Side-chain changes in a minibinder against shikimate kinase

A leucine near the C-terminal end of Thiobacillus denitrificans shikimate kinase marks the site examined here, where a helix bearing both hydrophobic and charged side chains adjoins polar loops. A 94-residue minibinder was varied against this site. All structures were modelled, and effects on binding were estimated by computation rather than measured.

Target sequence: MSKRDNLYLVGLMGAGKTTVGRLLAKHYGCTFYDSDHEIEARTGVKIPVIFEIEGEAGFRRREEAVIAELTTLSGIVLATGGGAVLSPANREHLRTNGLVIYLRGSPEQLCERTRNDRNRPLLQTGNPLAKLRELYQQRDPIYRELADVTVDTARQSVAGMTRVLYGKLDLLKGEATSFDPAG

Starting binder sequence: MTLRERFREKLKRSKSRKAFLDLAIWVFEQVEFNIEGEDKEDLVRKLEEIGRKYYEKYRVSFLKDLTVEEFREMLRDIDEVLREYEERERRRGR

In the starting model, that leucine, target Leu172, lay against Leu21 and Ile25 of binder helix 2, while binder Glu29 paired with target Lys168. Helix 3 and the loop after it supplied the rest of the binder's interface. Each candidate carried one change to the binder and was compared with the reference, the best design up to that point.

S61D, in the binder loop, was predicted to impair binding. Ser61 had only grazed target Arg4, and the aspartate candidate could not be placed reliably on the target. So faint an original contact did not explain the loss.

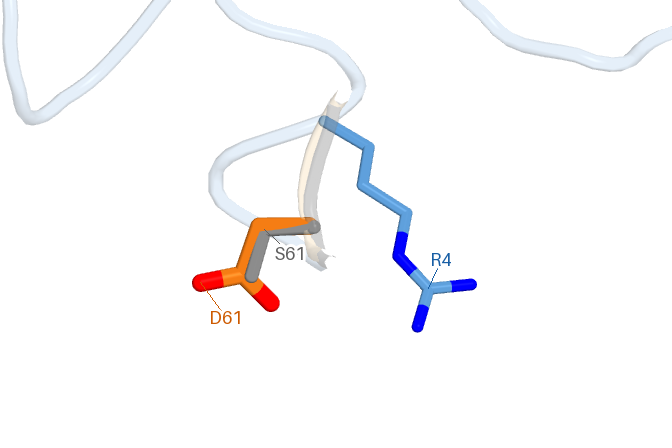
S61D beside target Arg4, with the old side chain in gray, the new one in orange and the target in blue. Throughout, dashed lines are the polar contacts of just the one model drawn; the text follows the consensus of the predictions, so the two can differ.

F28Q, in helix 2, came out behind in the prediction. Binder Phe28 had rested against Gly167, Lys168 and Leu171 of the target helix, and no dependable complex was modelled with glutamine. A polar amide was probably a poor substitute for a ring covering the shallow surface beside a glycine.

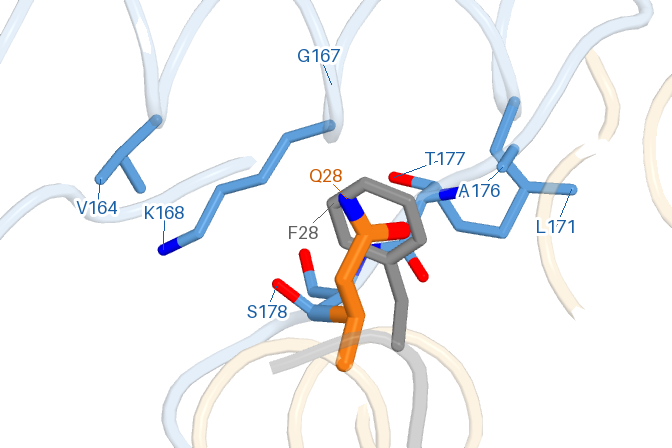
F28Q with nearby target residues, including Gly167, Lys168 and Leu171.

S61R was predicted to be tolerated, without benefit, and was not retained. The longer side chain brushed target Lys3, Thr96 and Asn97 as well as Arg4, but formed no firm interaction.

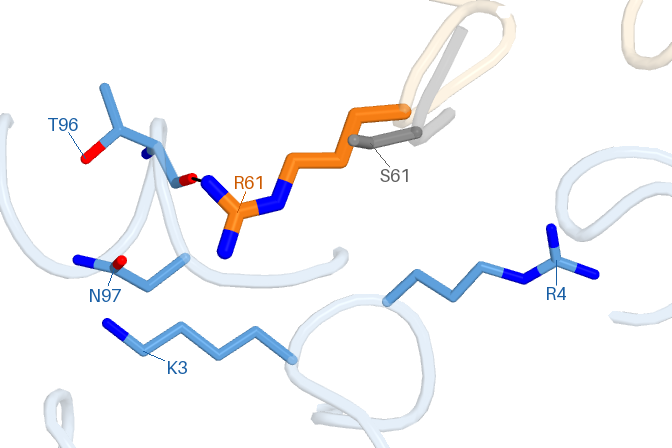
S61R with target Lys3, Arg4, Thr96 and Asn97.

E48Y, in helix 3, was predicted to improve binding, and this candidate became the reference. Binder Glu48 had scarcely reached target Leu171. Tyrosine hydrogen-bonded to the backbone of target Gly167 and lay against that residue, Asp170, Leu171 and Thr177. The gain plausibly came from covering more of the helix and removing a negative charge near Asp170.

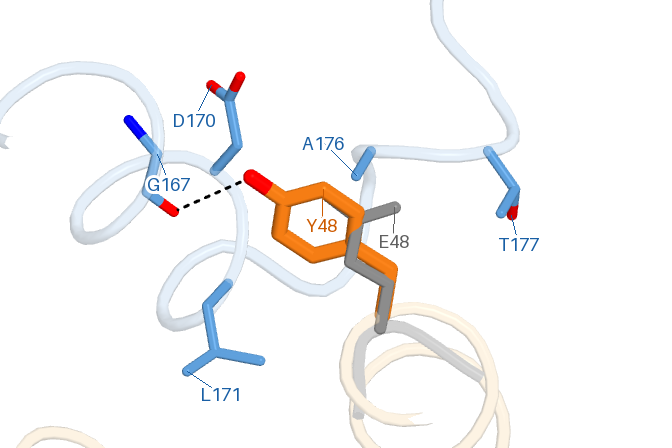
E48Y with target Gly167, Asp170, Leu171, Ala176 and Thr177.

K64W, in the loop, was predicted to be severely damaging. Binder Lys64 had formed a salt bridge with target Asp148 and hydrogen bonds to the backbone of target Arg95 and Gly98. With tryptophan, which is bulky and uncharged, the binder had no convincing placement.

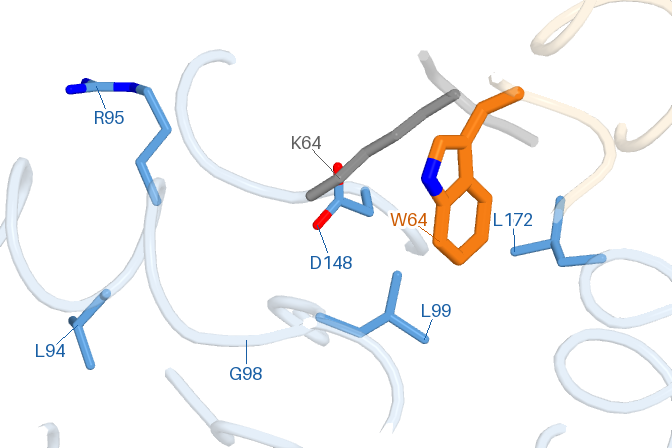
K64W among target residues including Arg95, Gly98 and Asp148.

The R52N candidate, altered in helix 3, fell behind the reference in the prediction. In that reference, binder Arg52 made only glancing contact with target Gly174 and Glu175. Asparagine did much the same and also skimmed target Ala176, so the contacts left the result unexplained.

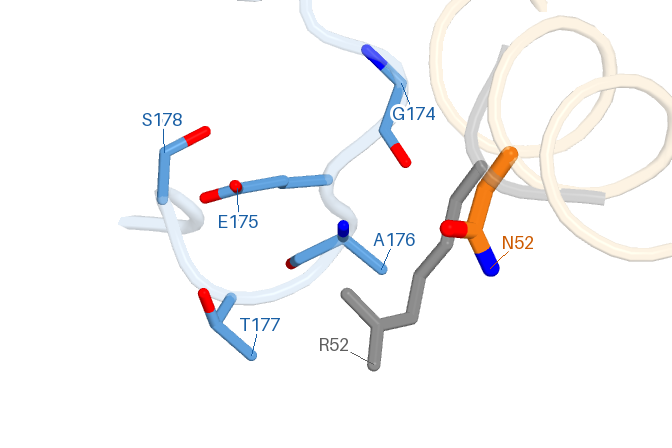
R52N beside the target stretch from Gly174 to Ser178.

In helix 2, K18H was predicted to impair binding. Binder Lys18 had leaned on target Glu145 and hydrogen-bonded to the backbone of target Ala147. Histidine exchanged these contacts for a hydrogen bond to the backbone of target Arg144. The longer, positive lysine probably suited the neighbouring glutamate and exposed carbonyls better.

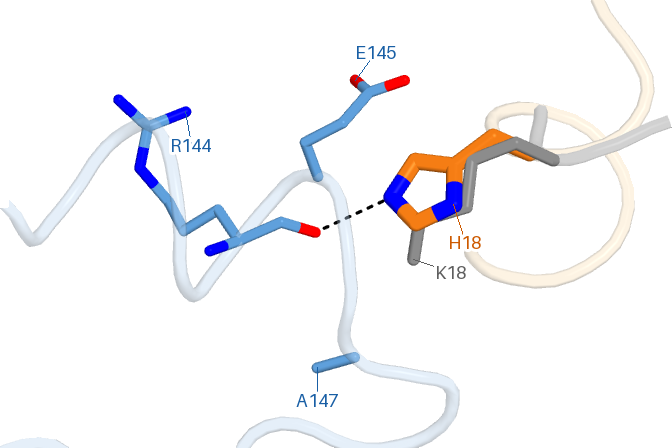
K18H with target Arg144, Glu145 and Ala147.

K64H came out behind in the prediction. Histidine kept the hydrogen bond to the backbone of target Arg95 but lost that to Gly98, and it met target Asp148 with a hydrogen bond in place of the salt bridge. A shorter, mostly neutral donor apparently replaced lysine only in part.

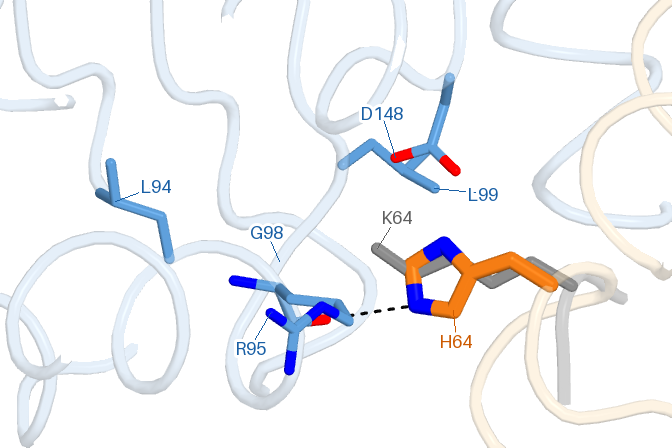
K64H with target Leu94, Arg95, Gly98, Leu99 and Asp148.

K64Y was predicted to impair binding greatly, and no reliable arrangement replaced the polar network of binder Lys64. Together with the tryptophan and histidine results, this suggested that the site around target Asp148 favored a slender cation and accommodated large rings especially poorly.

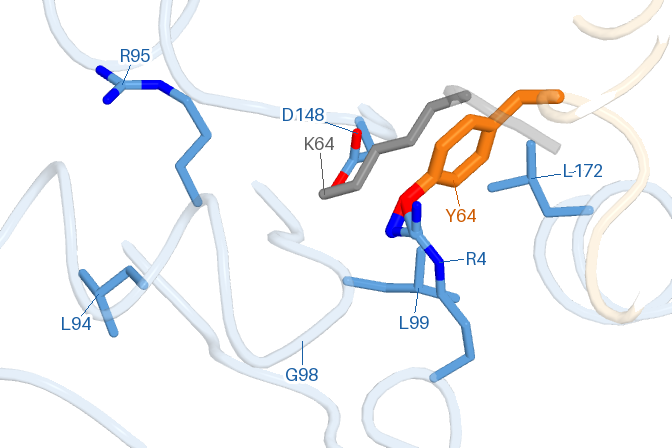
K64Y with surrounding target residues, including Arg95, Gly98 and Asp148.

For F62E, in the loop, the prediction was heavily damaging. Binder Phe62 had spread across target Lys3, Arg4, Asn97, Gly98 and Leu99, whereas the glutamate candidate yielded no trustworthy complex. Despite its basic residues, this patch seemed to need a broad nonpolar face more than an opposite charge.

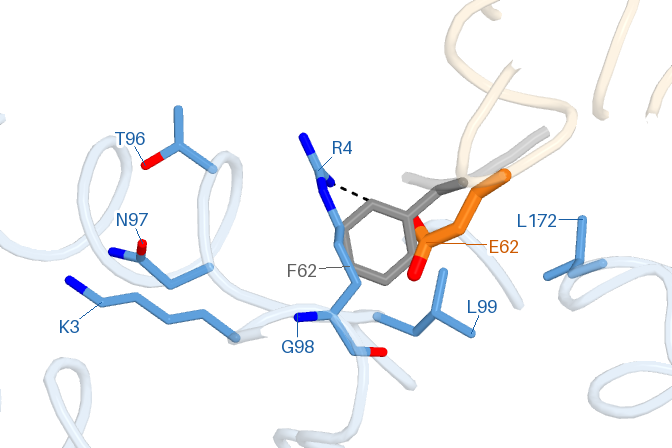
F62E with target residues including Lys3, Arg4, Asn97, Gly98 and Leu99.

G51A, in helix 3, came out far behind in the prediction. Binder Gly51 had only just met target Gly174, and with alanine the binder's position became uncertain. Even a methyl group may have obstructed close approach, although no clash was established.

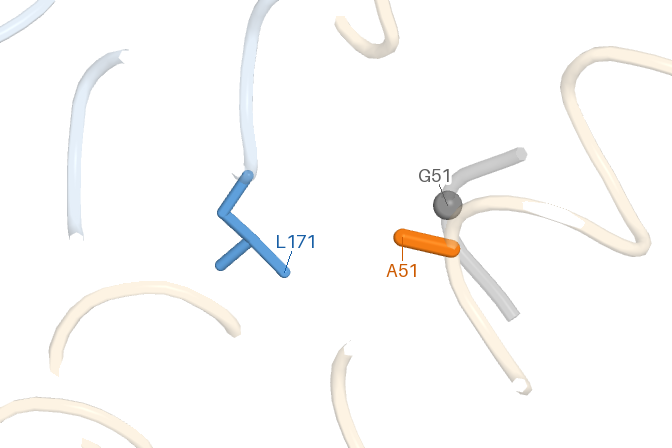
G51A beside target Leu171.

S61R, now made in the design carrying Tyr48, was predicted to be advantageous and was carried forward. Where serine had grazed target Arg4, arginine hydrogen-bonded to the backbone of target Thr96, presumably owing to its longer reach. The same change had been neutral earlier, so its value may have depended on the rest of the binder, though the contacts did not show how.

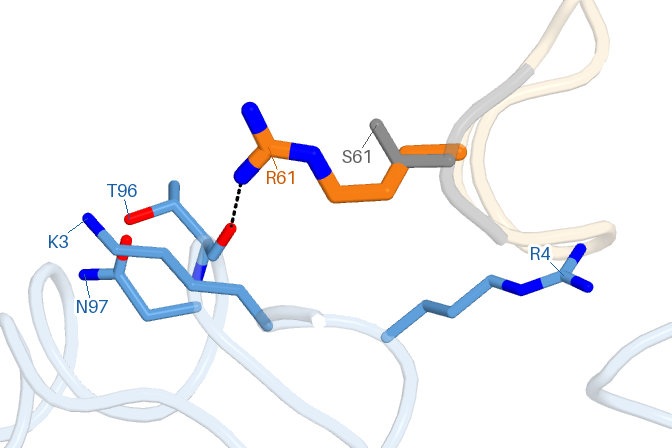
S61R near target Lys3, Arg4, Thr96 and Asn97.

Y48M came out level in the prediction, and tyrosine stayed. Methionine lay against target Gly167, Asp170 and Leu171, but lacked the hydrogen bond to Gly167 and the contacts with target Ala176 and Phe179 that tyrosine made in this reference. Binder Phe28 also lost contact with Leu171. The tie suggested that covering the helix mattered more here than the hydrogen bond.

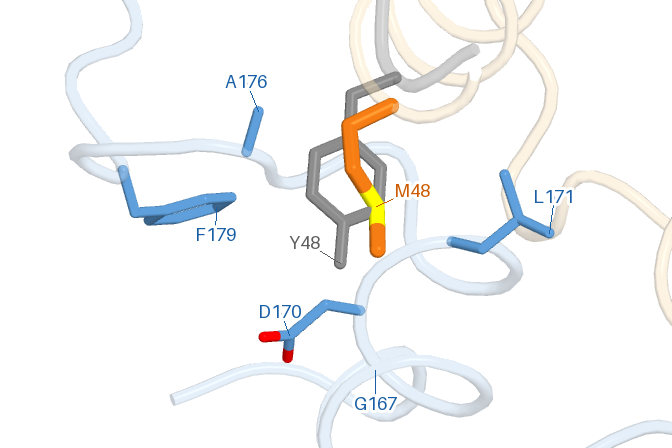
Y48M with target Gly167, Asp170, Leu171, Ala176 and Phe179.

The loop change L63V was predicted to be damaging. Both residues packed against target Leu172 and shared a main-chain hydrogen bond with it, so the contacts did not distinguish them. The shorter, beta-branched valine may have filled the space less well.

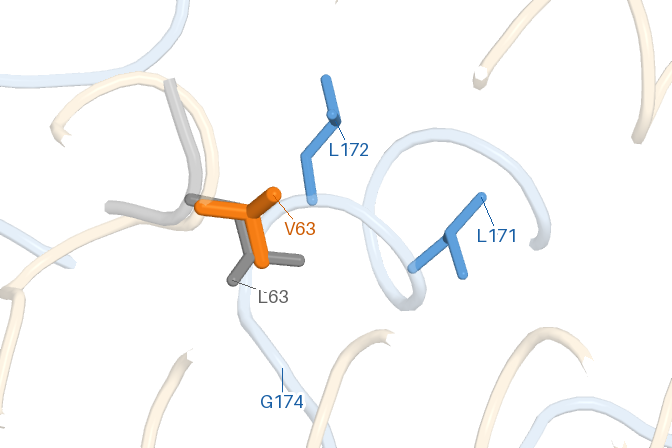
L63V with target Leu171, Leu172 and Gly174.

L47W, in helix 3, was predicted to impair binding. Like leucine, tryptophan made only marginal contact with target Leu171. Elsewhere, binder Leu63 gained contact with Leu171 while binder Phe28 lost it, and binder Tyr55 no longer packed against target Arg4. The added bulk appeared to shift the interface without contributing to it directly.

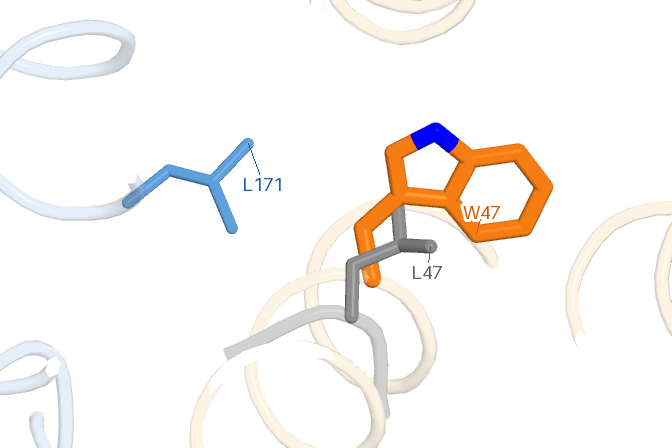
L47W beside target Leu171.

Y55I, in helix 3, came out far ahead in the prediction and gave the new reference. Binder Tyr55 had hydrogen-bonded to target Arg4 and rested against it and Gly174, whereas isoleucine settled against target Lys173 and Gly174. The binder loop adjusted as well. Its Arg61 traded the hydrogen bond to target Thr96 for a salt bridge with target Asp5, its Phe62 exchanged target Arg4 for Lys173, and its Leu63 gained target Leu171. The compact side chain probably let the loop seat better, making part of the benefit indirect.

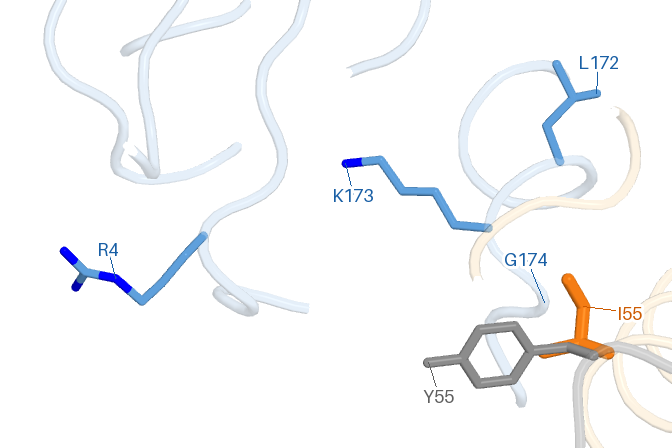
Y55I with target Arg4, Leu172, Lys173 and Gly174.

E32D, in helix 2, was predicted to be tolerated but offered no gain, so the reference stood. Either acid formed a salt bridge with target Arg163, suggesting that charge mattered more than length. With aspartate, binder Lys40 also sat near the similarly charged Arg163, at no evident net cost.

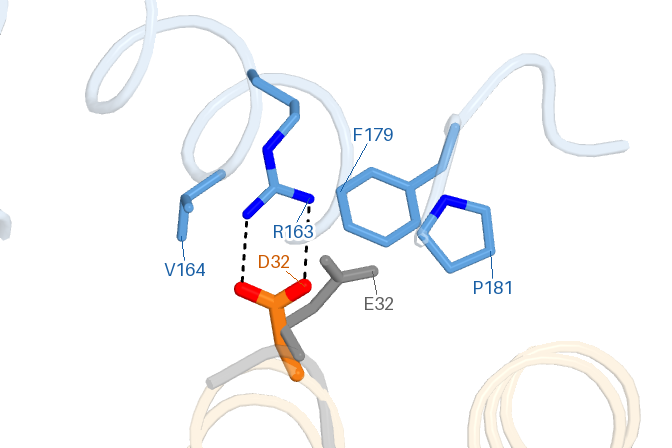
E32D with target Arg163, Val164, Phe179 and Pro181.

E41D, in helix 3, left predicted binding essentially unchanged and was not adopted. Binder Glu41 had only skimmed target Phe179, and aspartate made no consistent contact, as might be expected at the edge of an interface.

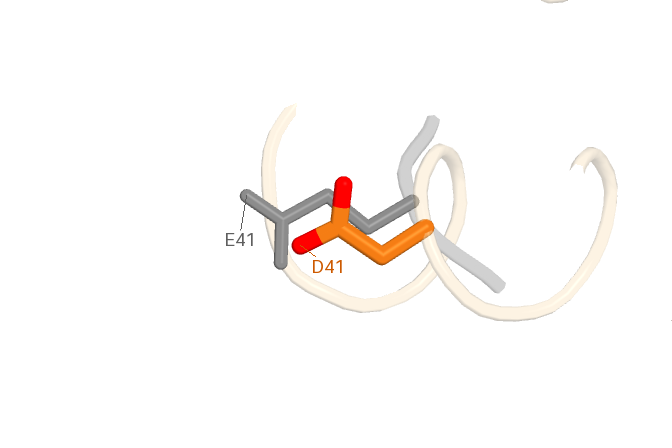
E41D, with no target residue close enough to be drawn.

The best design overall combined E48Y, S61R and Y55I, and it came out far ahead of the starting binder in the prediction.

Final binder sequence: MTLRERFREKLKRSKSRKAFLDLAIWVFEQVEFNIEGEDKEDLVRKLYEIGRKYIEKYRVRFLKDLTVEEFREMLRDIDEVLREYEERERRRGR

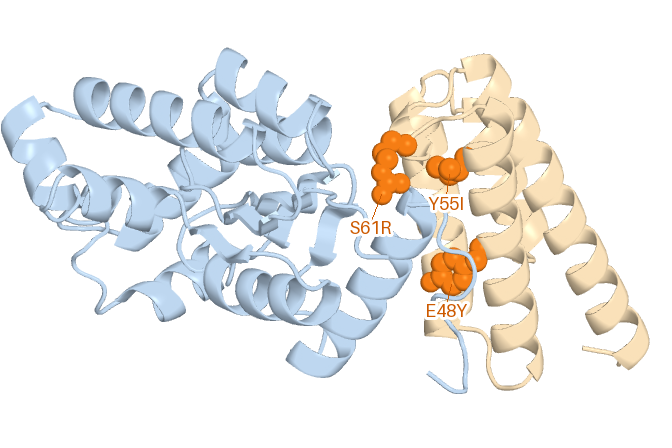
The whole final complex, with the target in pale blue, the binder in pale orange and the side chains that differ from the start as orange spheres.

Along the target helix from Gly167 to Lys173, the predictions favored largely nonpolar cover from the binder: phenylalanine at 28, tyrosine or methionine at 48, isoleucine rather than tyrosine at 55, and leucine rather than valine at 63. Binder Leu21, Ile25, Glu29 and Phe33 also contributed to the interface but were not varied. Over target Gly98 and Leu99, the ring of binder Phe62 was strongly preferred to an acid.

Around this core, the predictions favored long, positive binder side chains able to reach target acids and backbone carbonyls: Lys64 at Asp148, Lys18 near Glu145 and, with Tyr48 and Ile55 in place, Arg61 at Asp5. Either acid at binder position 32 served opposite target Arg163. The binder changes to avoid, on these predictions, were above all large rings at 64, glutamate at 62 and even alanine in place of Gly51, followed by histidine at 18 or 64, glutamine at 28, tryptophan at 47, asparagine at 52 and aspartate at 61.